# Minibinder design against the glycine cleavage system H protein

The site on this target, the glycine cleavage system H protein from Rhabditida, posed a problem of mixed chemistry. Its strands and loops placed valine, alanine and tyrosine side chains among acidic ones, so a binder had to cover nonpolar surface while accommodating nearby negative charge. All structures and outcomes here were computed rather than measured, so every effect on binding is a prediction.

Target sequence: MAAASFMLTRALGLSLRAPVIATRCFSASAARFTDRYYTKKHEWISVSGKTGTVGISDFAQEALGDVVYVELPEVGATVAQGDAVGAIESVKAASDVYSPASGNVTEVNSEIEDTPGLINKSAYEKGWLYKLELSDADELKSLLNEDAYEKFKLEEAHDE

Starting binder, 73 residues: DEEFRELLESAVEVIRSGDPELRERFLRRFRKLKERYGLEAYSRVFRLSKEMAPEYGISPKEFRRAIFALIRQ

A model of the two together, with the target as the first chain:
């Protein structure tokens, strides 16, 4: 029993970093451990195969406050890395969304068009904005990984 | 939804004229709607502005941002 649990944890090679109470919920918690890359404007992209899912970071949604409107790109649109493809309006601020990567927009999140506050409640899961089929995966190299983004956030907050 | 349309019609007049008196009337109307609808007042304003923008020859984004500038003061 303990040995099997040990082996499973060891076989995944990292689960130990979630071994707190997480033995039973490792897979549920881990749904959000996928590699995310970030822009310096606080967008994120998570890639699975050739599909990228895009949203704004938890830091960004906190800074915006209550989101009340989103403008999403059109399905079928071709976008380039750095293009302004949408907008998020909150009660206190408005921000353009810049695409983290180039590709063809394959899906938009219709749920946040009806319920923009999902961006505040679930920035990395239900609050995603759009999906695209990546045209150039090498572009991800120019983005910040999790560690680099954490350092960037700390430096940006200090400069305020 | 008649109230929100009337509100946005008044917003157009404020945007075009720059009249501070009209702006104050717009803001008072918006505050009353905000009291009744909370955050939904913002959402309804922005959704309806997208529908109404073509009627006035304004891009939807431009109209939204102009309205936001009025509300945010």
């Amino acid at each position: 029993m303990a040995a099997a649990s040990f082996m499973l944890t060891r076989a995944l090679g990292l689960s130990l970093r979630a071994p707190v109470i997480a033995t039973r919920c490792f897979s549920a918690s881990a749904a959000r451990f996928t590699d995310r890359y970030y822009t310096k404007k606080h967008e994120w992209i998570s890639v699975s195969g050739k599909t990228g899912t895009v949203g704004i970071s938890d830091f960004a949604q906190e800074a915006l406050g209550d989101v009340v409107y989103v403008e999403l790109p059109e399905v079928g649109a071709t976008v380039a890395q750095g293009d302004a493809v949408g907008a998020i309006e909150s009660v206190k601020a408005a921000s353009d969304v810049y695409s983290p990567a180039s590709g063809n927009v394959t899906e938009v999140n219709s749920e946040i068009e009806d319920t923009p506050g999902l961006i505040n409640k679930s920035a990395y899961e239900k609050g995603w904005l759009y999906k695209l089929e990546l045209s150039d995966a090498d572009e991800l190299k120019s983005l910040l990984n999790e560690d680099a983004y954490e350092k960037f956030k700390l430096e940006e907050a200090h400069d305020e | 939804d008649e109230e929100f349309r009337e509100l946005l019609e008044s917003a157009v007049e404020v945007i075009r004229s720059g009249d501070p008196e009209l702006r104050e009337r717009f803001l008072r109307r918006f505050r009353k709607l905000k009291e009744r609808y909370g955050l939904e007042a913002y959402s309804r304003v922005f959704r309806l502005s997208k529908e109404m923008a073509p009627e006035y020859g304004i891009s939807p984004k431009e109209f939204r941002r102009a309205i936001f500038a009025l509300i945010r003061q």

The binder began with helix 3 lying against the target's Asp66, Val68, Tyr69 and Val91, and helix 4 reaching Tyr69, Glu71, Glu89, Ala93, Ala94 and Asp96. Each round changed only the binder and was compared with the working design, the best one up to that point.

Round 1. Tyrosine 42 to arginine, in helix 3, replaced a ring that rested on the target's Val68 and Val91. The variant underperformed the starting design in silico by a wide margin. It could not be placed reliably on the target, perhaps because a flexible, charged side chain covers valines less well than an aromatic ring.

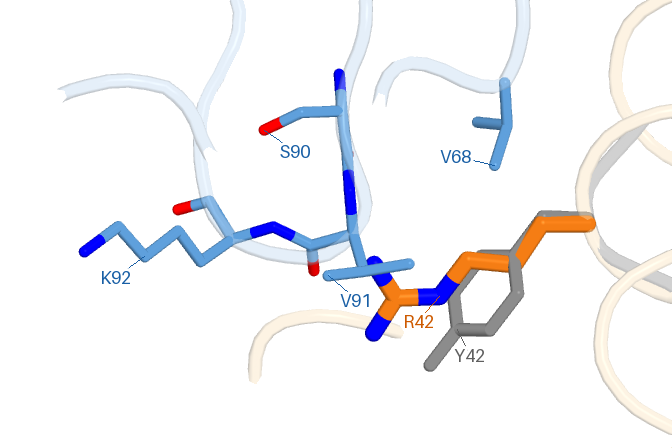
Tyrosine 42 to arginine, overlaid on the earlier design's pose near target Val68 and Val91, with the old side chain gray, the new one orange and target residues blue. Each close-up shows one of several predicted models, with close polar atoms joined by dashes; some don't hold up in repeat predictions, and the text doesn't count them.

Round 2. Phenylalanine 68 to leucine and arginine 72 to phenylalanine came together in helix 4. Phe68 had covered the target's Ala93 and Ala94, while Arg72 only grazed its Lys92. Predicted binding was far worse. No dependable pose emerged, and the loss could not be assigned to either swap.

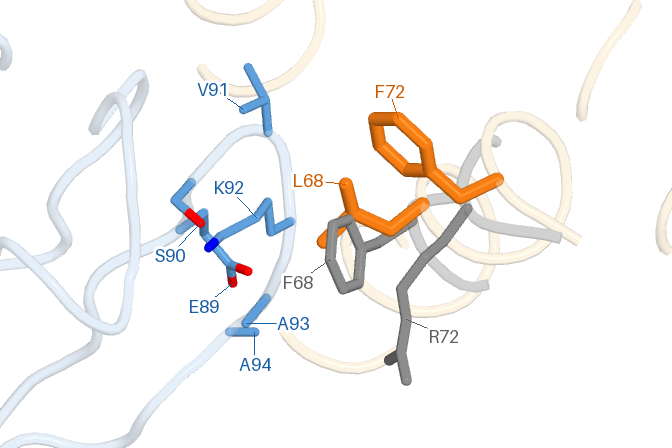
Phenylalanine 68 to leucine and arginine 72 to phenylalanine, beside target Glu89 through Ala94.

Round 3. Leucine 39 to isoleucine, in helix 3, was paired with arginine 72 to histidine. Leu39 had leaned on the target's Asp66 and Val68, and Arg72 had brushed Lys92. This variant was predicted to bind far better and became the working design. Ile39 kept the old contacts and also reached Val91, while His72 hydrogen bonded to the Val91 backbone. Fuller coverage of the valines and a compact polar partner for the loop could both have helped, but their shares were not separated.

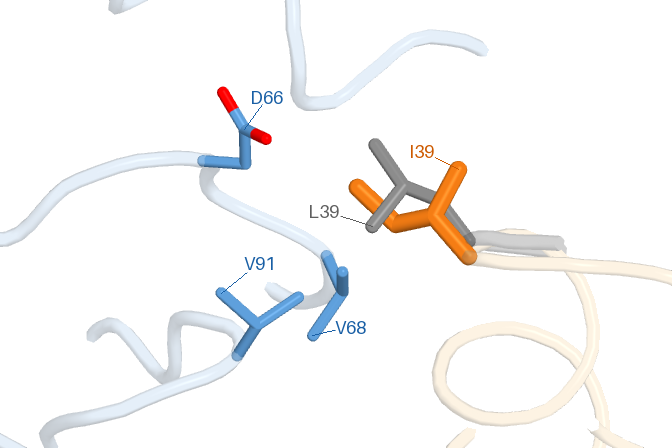
Leucine 39 to isoleucine, with target Asp66, Val68 and Val91.

Round 4. Phenylalanine 46 to methionine, in helix 3, accompanied arginine 65 to glutamine, in helix 4. Phe46 had sat against the target's Val68, Tyr69 and Glu89, and Arg65 had formed salt bridges with Glu89 and Asp96 and touched Ala94. The pair underperformed badly in silico. The pose became uncertain, and the missing ring, the missing charge or both may have been responsible.

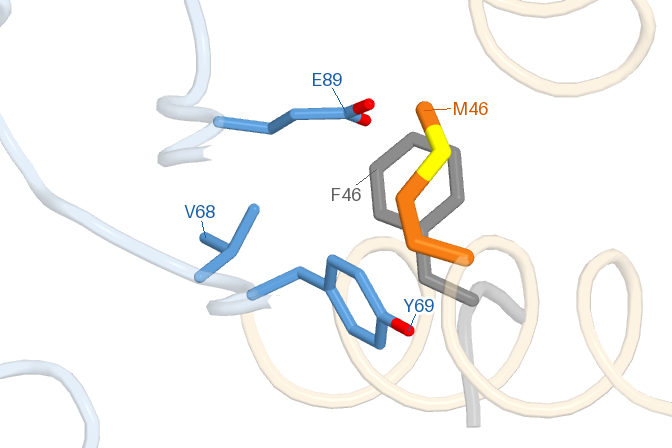
Phenylalanine 46 to methionine, with target Val68, Tyr69 and Glu89.

Round 5. Tyrosine 42 to arginine was tried on the design carrying Ile39 and His72, where the ring still lay across the target's Val68 and Val91. The prediction was for much worse binding. Once more there was no reliable placement, suggesting that the newer contacts could not make up for the ring.

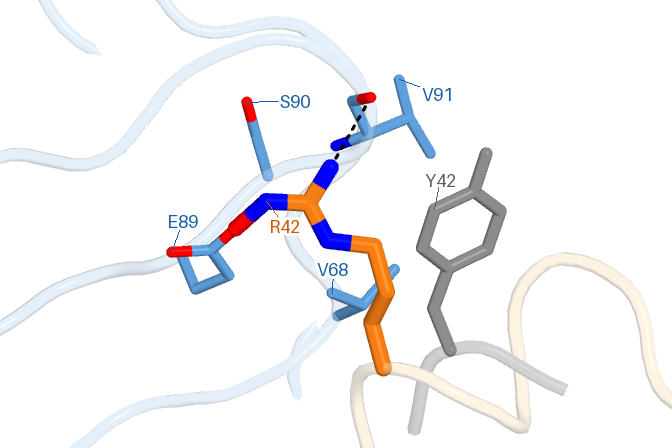
Tyrosine 42 to arginine, near target Val68, Glu89, Ser90 and Val91.

Round 6. Serine 43 to threonine altered a helix 3 residue that hydrogen bonded to the backbone of the target's Val68. Predicted binding was essentially unchanged, and Ser43 stayed. Threonine preserved the bond, as its hydroxyl would allow. The binder's Arg47 also gained a hydrogen bond to the backbone of the target's Glu113, with no evident benefit.

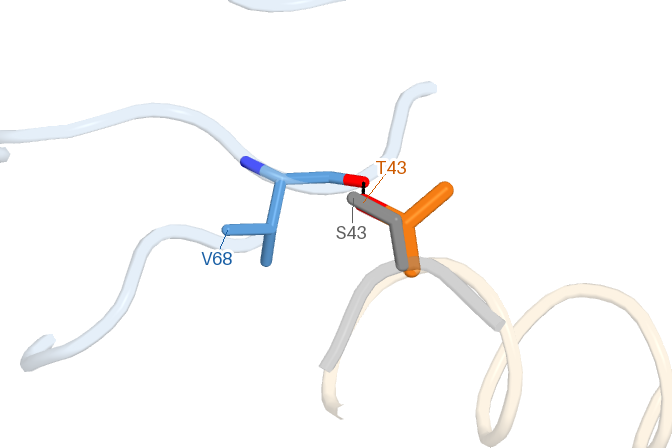
Serine 43 to threonine, beside target Val68.

Round 7. Lysine 61 to glutamate reversed the charge of a helix 4 residue that formed a salt bridge with the target's Asp96. In silico, the variant fell far short of the working design. Glu61 found no stable partner. The binder's Arg64 lost its bridge to Glu71, and its Arg47 lost contact with Tyr69 and the Asp114 backbone, although its Lys50 gained a bridge to Glu71. Repulsion from the acidic surface probably disturbed the wider interface.

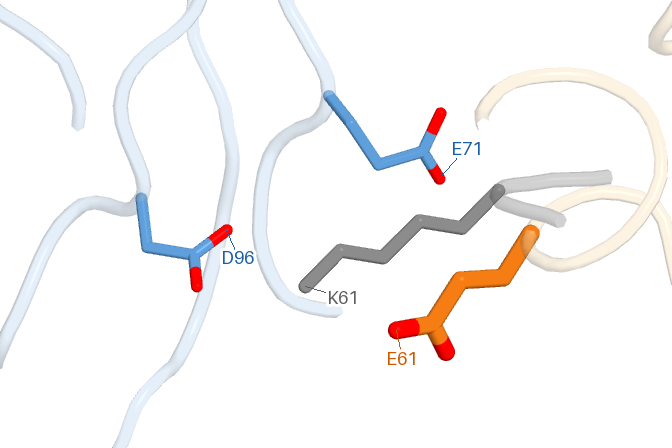
Lysine 61 to glutamate, with target Glu71 and Asp96.

Round 8. Arginine 64 to glutamate and phenylalanine 68 to methionine were combined in helix 4. Arg64 had lain against the target's Tyr69 and Glu89, with salt bridges to Glu71 and Glu89, and Phe68 had touched Lys92, Ala93 and Ala94. The combination was predicted to bind far worse. It yielded no trustworthy pose. An acid facing the target's glutamates was a plausible cause, though neither swap was tested alone.

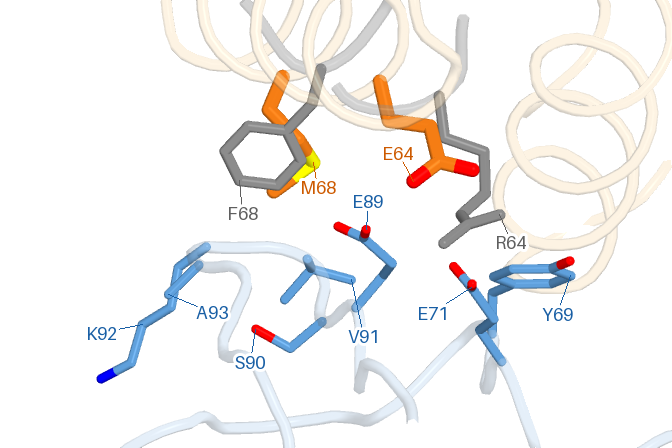
Arginine 64 to glutamate and phenylalanine 68 to methionine, with target Tyr69, Glu71 and Glu89 through Ala93.

Round 9. Phenylalanine 68 to serine put a small polar group in place of the ring that covered the target's Lys92, Ala93 and Ala94. It outperformed the working design in silico and was carried forward. Ser68 hydrogen bonded to Glu89, and the binder's His72 gained packing on Ala93 and a hydrogen bond to the Ser90 backbone. Meanwhile the binder's Lys61 lost its bridge to Asp96, and its Arg65 lost both the Glu89 bridge and the Ala94 contact. The smaller side chain may have let His72 settle against the loop while giving Glu89 a new partner. That the Lys61 bridge could be spared also pointed to repulsion as the trouble in round 7.

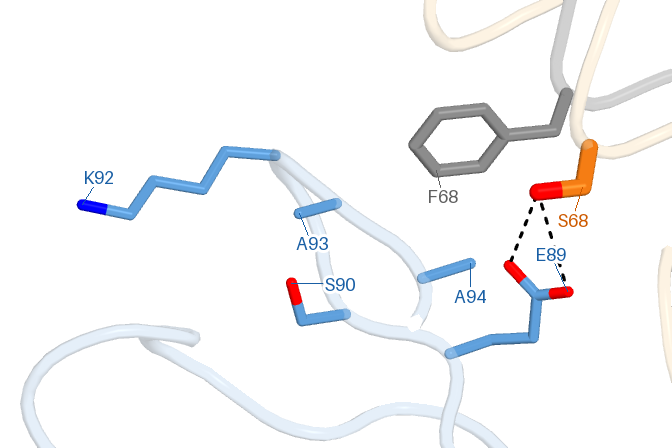
Phenylalanine 68 to serine, with target Glu89, Ser90, Lys92, Ala93 and Ala94.

Round 10. Tyrosine 42 to arginine was made on the Ser68 design, again replacing the ring over the target's Val68 and Val91. Binding was predicted to be worse, though less severely than in rounds 1 and 5. This time the arginine packed against both valines. The list of contacts alone therefore did not explain the loss, but a broad, rigid ring likely fitted this nonpolar patch better in every background.

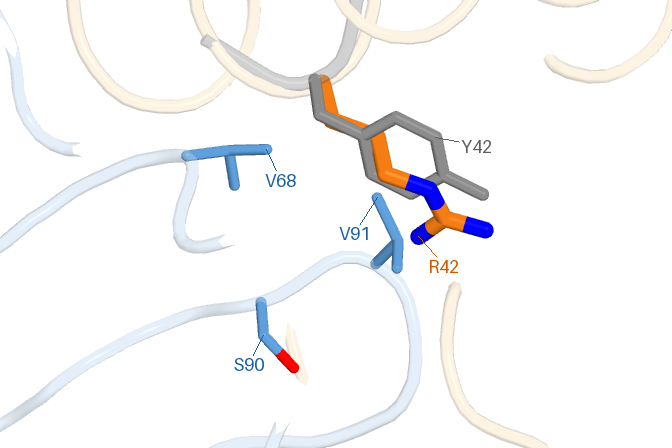
Tyrosine 42 to arginine, with target Val68, Ser90 and Val91.

Round 11. Arginine 64 to threonine shortened a side chain that lay along the target's Tyr69, Glu71 and Glu89 and formed salt bridges with both glutamates. The variant underperformed heavily in silico. Thr64 reached only Tyr69, and new bridges from the binder's Lys61 and Arg65 to Glu71 did not compensate. Consistent with round 8, this position appeared to need arginine's length and positive charge.

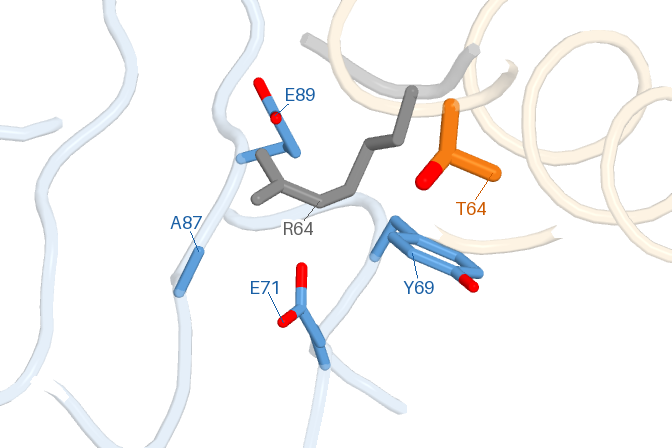
Arginine 64 to threonine, with target Tyr69, Glu71, Ala87 and Glu89.

Round 12. Glutamate 21 to arginine, in helix 2, was joined by serine 43 to threonine. Glu21 had no lasting contact with the target, and Ser43 bonded to the Val68 backbone. The variant performed about the same in silico, and neither swap was kept. Arg21 also stayed off the target and Thr43 retained the bond, so the interface chemistry hardly changed.

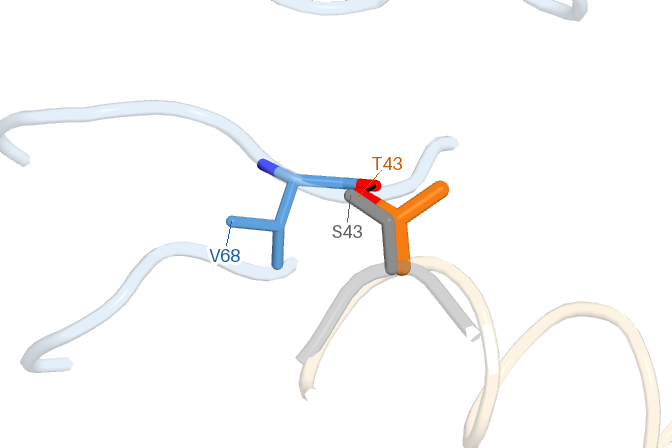
Serine 43 to threonine, next to target Val68.

Round 13. Leucine 70 to isoleucine changed a helix 4 residue that made no regular contact with the target. Predicted binding stayed about level, and Leu70 remained. Isoleucine did not engage the target either, and it presumably served the binder's fold about as well.

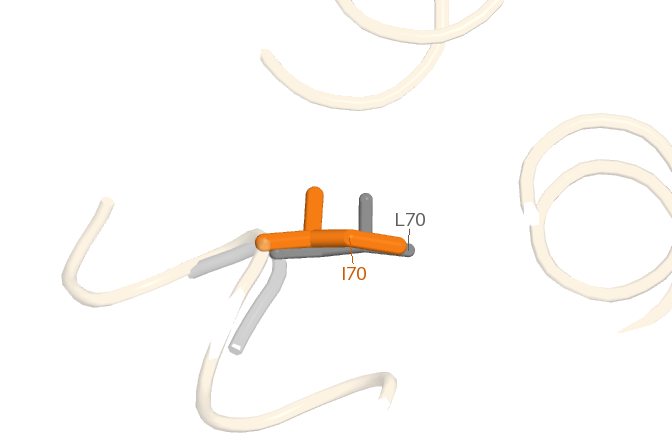
Leucine 70 to isoleucine, with no target residue near enough to draw.

Round 14. Arginine 47 to leucine, in helix 3, came with serine 68 to glutamate. Arg47 had rested on the target's Tyr69, and Ser68 had hydrogen bonded to Glu89. Together they were predicted to bind much worse. Leu47 scarcely reached Tyr69, while Glu68 pressed on Ala94 and Glu89, bringing like charges together. Repulsion seemed a likely cause, but the thinner Tyr69 contact could also have contributed.

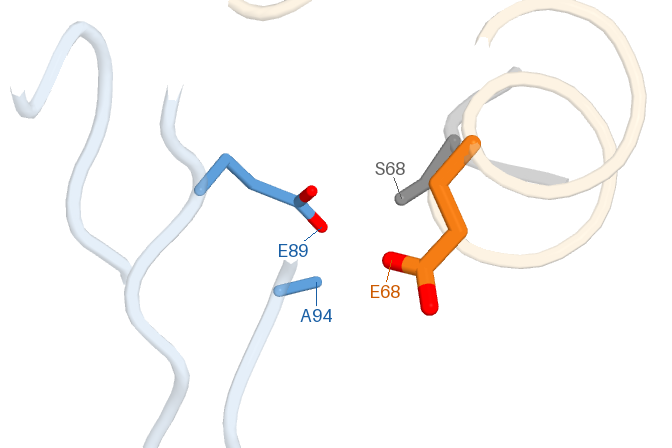
Serine 68 to glutamate, with target Glu89 and Ala94.

Round 15. Isoleucine 39 to arginine and lysine 50 to methionine both lay in helix 3. Ile39 had contacted the target's Asp66, Val68 and Val91, whereas Lys50 merely skimmed Tyr69. The variant underperformed the working design in silico. Arg39 formed a salt bridge with Asp66 but gave up the valine packing, and Met50 remained marginal. The binder's Lys61 and Arg65 gained bridges to Glu71, while its Arg64 stopped packing on Glu89. The new ion pairs may not have repaid the lost packing, though neither swap was isolated.

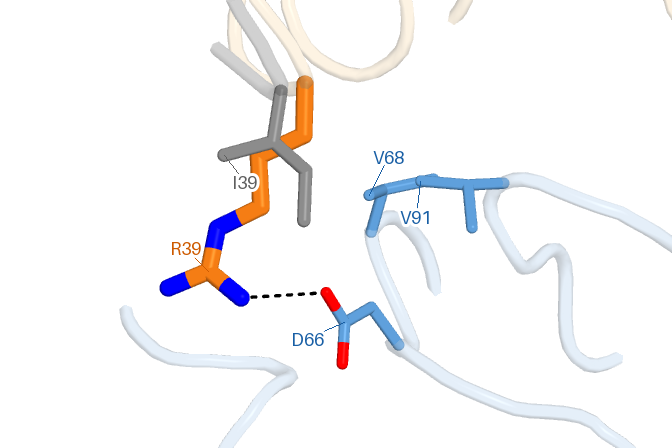
Isoleucine 39 to arginine, with target Asp66, Val68 and Val91.

Round 16. Phenylalanine 30 to leucine changed a helix 2 residue with no persistent target contact. There was no appreciable difference in predicted binding, so Phe30 was retained. Leu30 likewise stayed clear of the target, and added packing between the binder's Ser43 and the target's Val68 brought no clear gain.

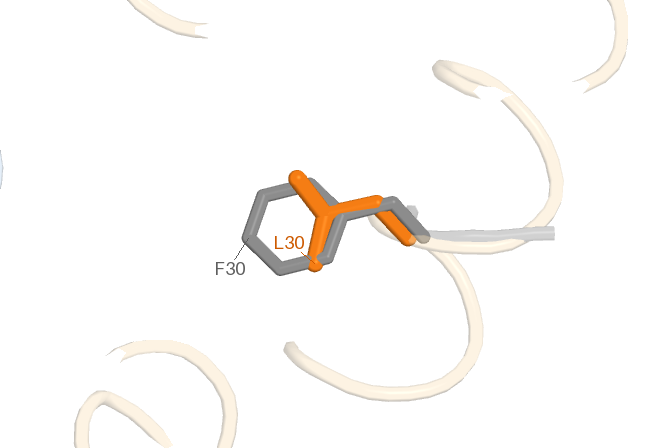
Phenylalanine 30 to leucine, with no target residue within drawing range.

The best design overall came from round 9 and carried leucine 39 to isoleucine, phenylalanine 68 to serine and arginine 72 to histidine. It far outperformed the starting design in silico, and its interface was modeled with confidence.

Final binder: DEEFRELLESAVEVIRSGDPELRERFLRRFRKLKERYGIEAYSRVFRLSKEMAPEYGISPKEFRRAISALIHQ

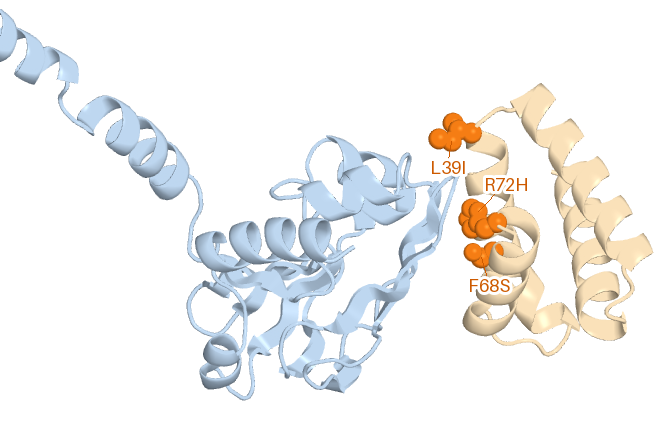
The whole final complex, with the target pale blue, the binder pale orange and the side chains that differ from the start as orange spheres.

The predictions favored a binder whose helix 3 covered the target's Val68, Val91 and Tyr69. That meant a branched nonpolar residue such as Ile39, the ring of Tyr42, and a small hydroxyl, serine or threonine, at position 43 for the Val68 backbone. Phe46 and Arg47 lay on Tyr69, though each was only changed as part of a pair. In helix 4, the favored arrangement was a long cation, Arg64, for the target's Glu71 and Glu89, a small hydrogen bond donor, Ser68, for Glu89, and His72 along the loop from Ser90 to Ala93.

The computed results argued against arginine in place of Tyr42, a short neutral residue at 64, and glutamate at 61. With less certainty, since these came in pairs, they also argued against glutamate at 64 or 68 and arginine at 39. The swaps tried away from the interface made little predicted difference, and extra salt bridges were no guarantee of better predicted binding.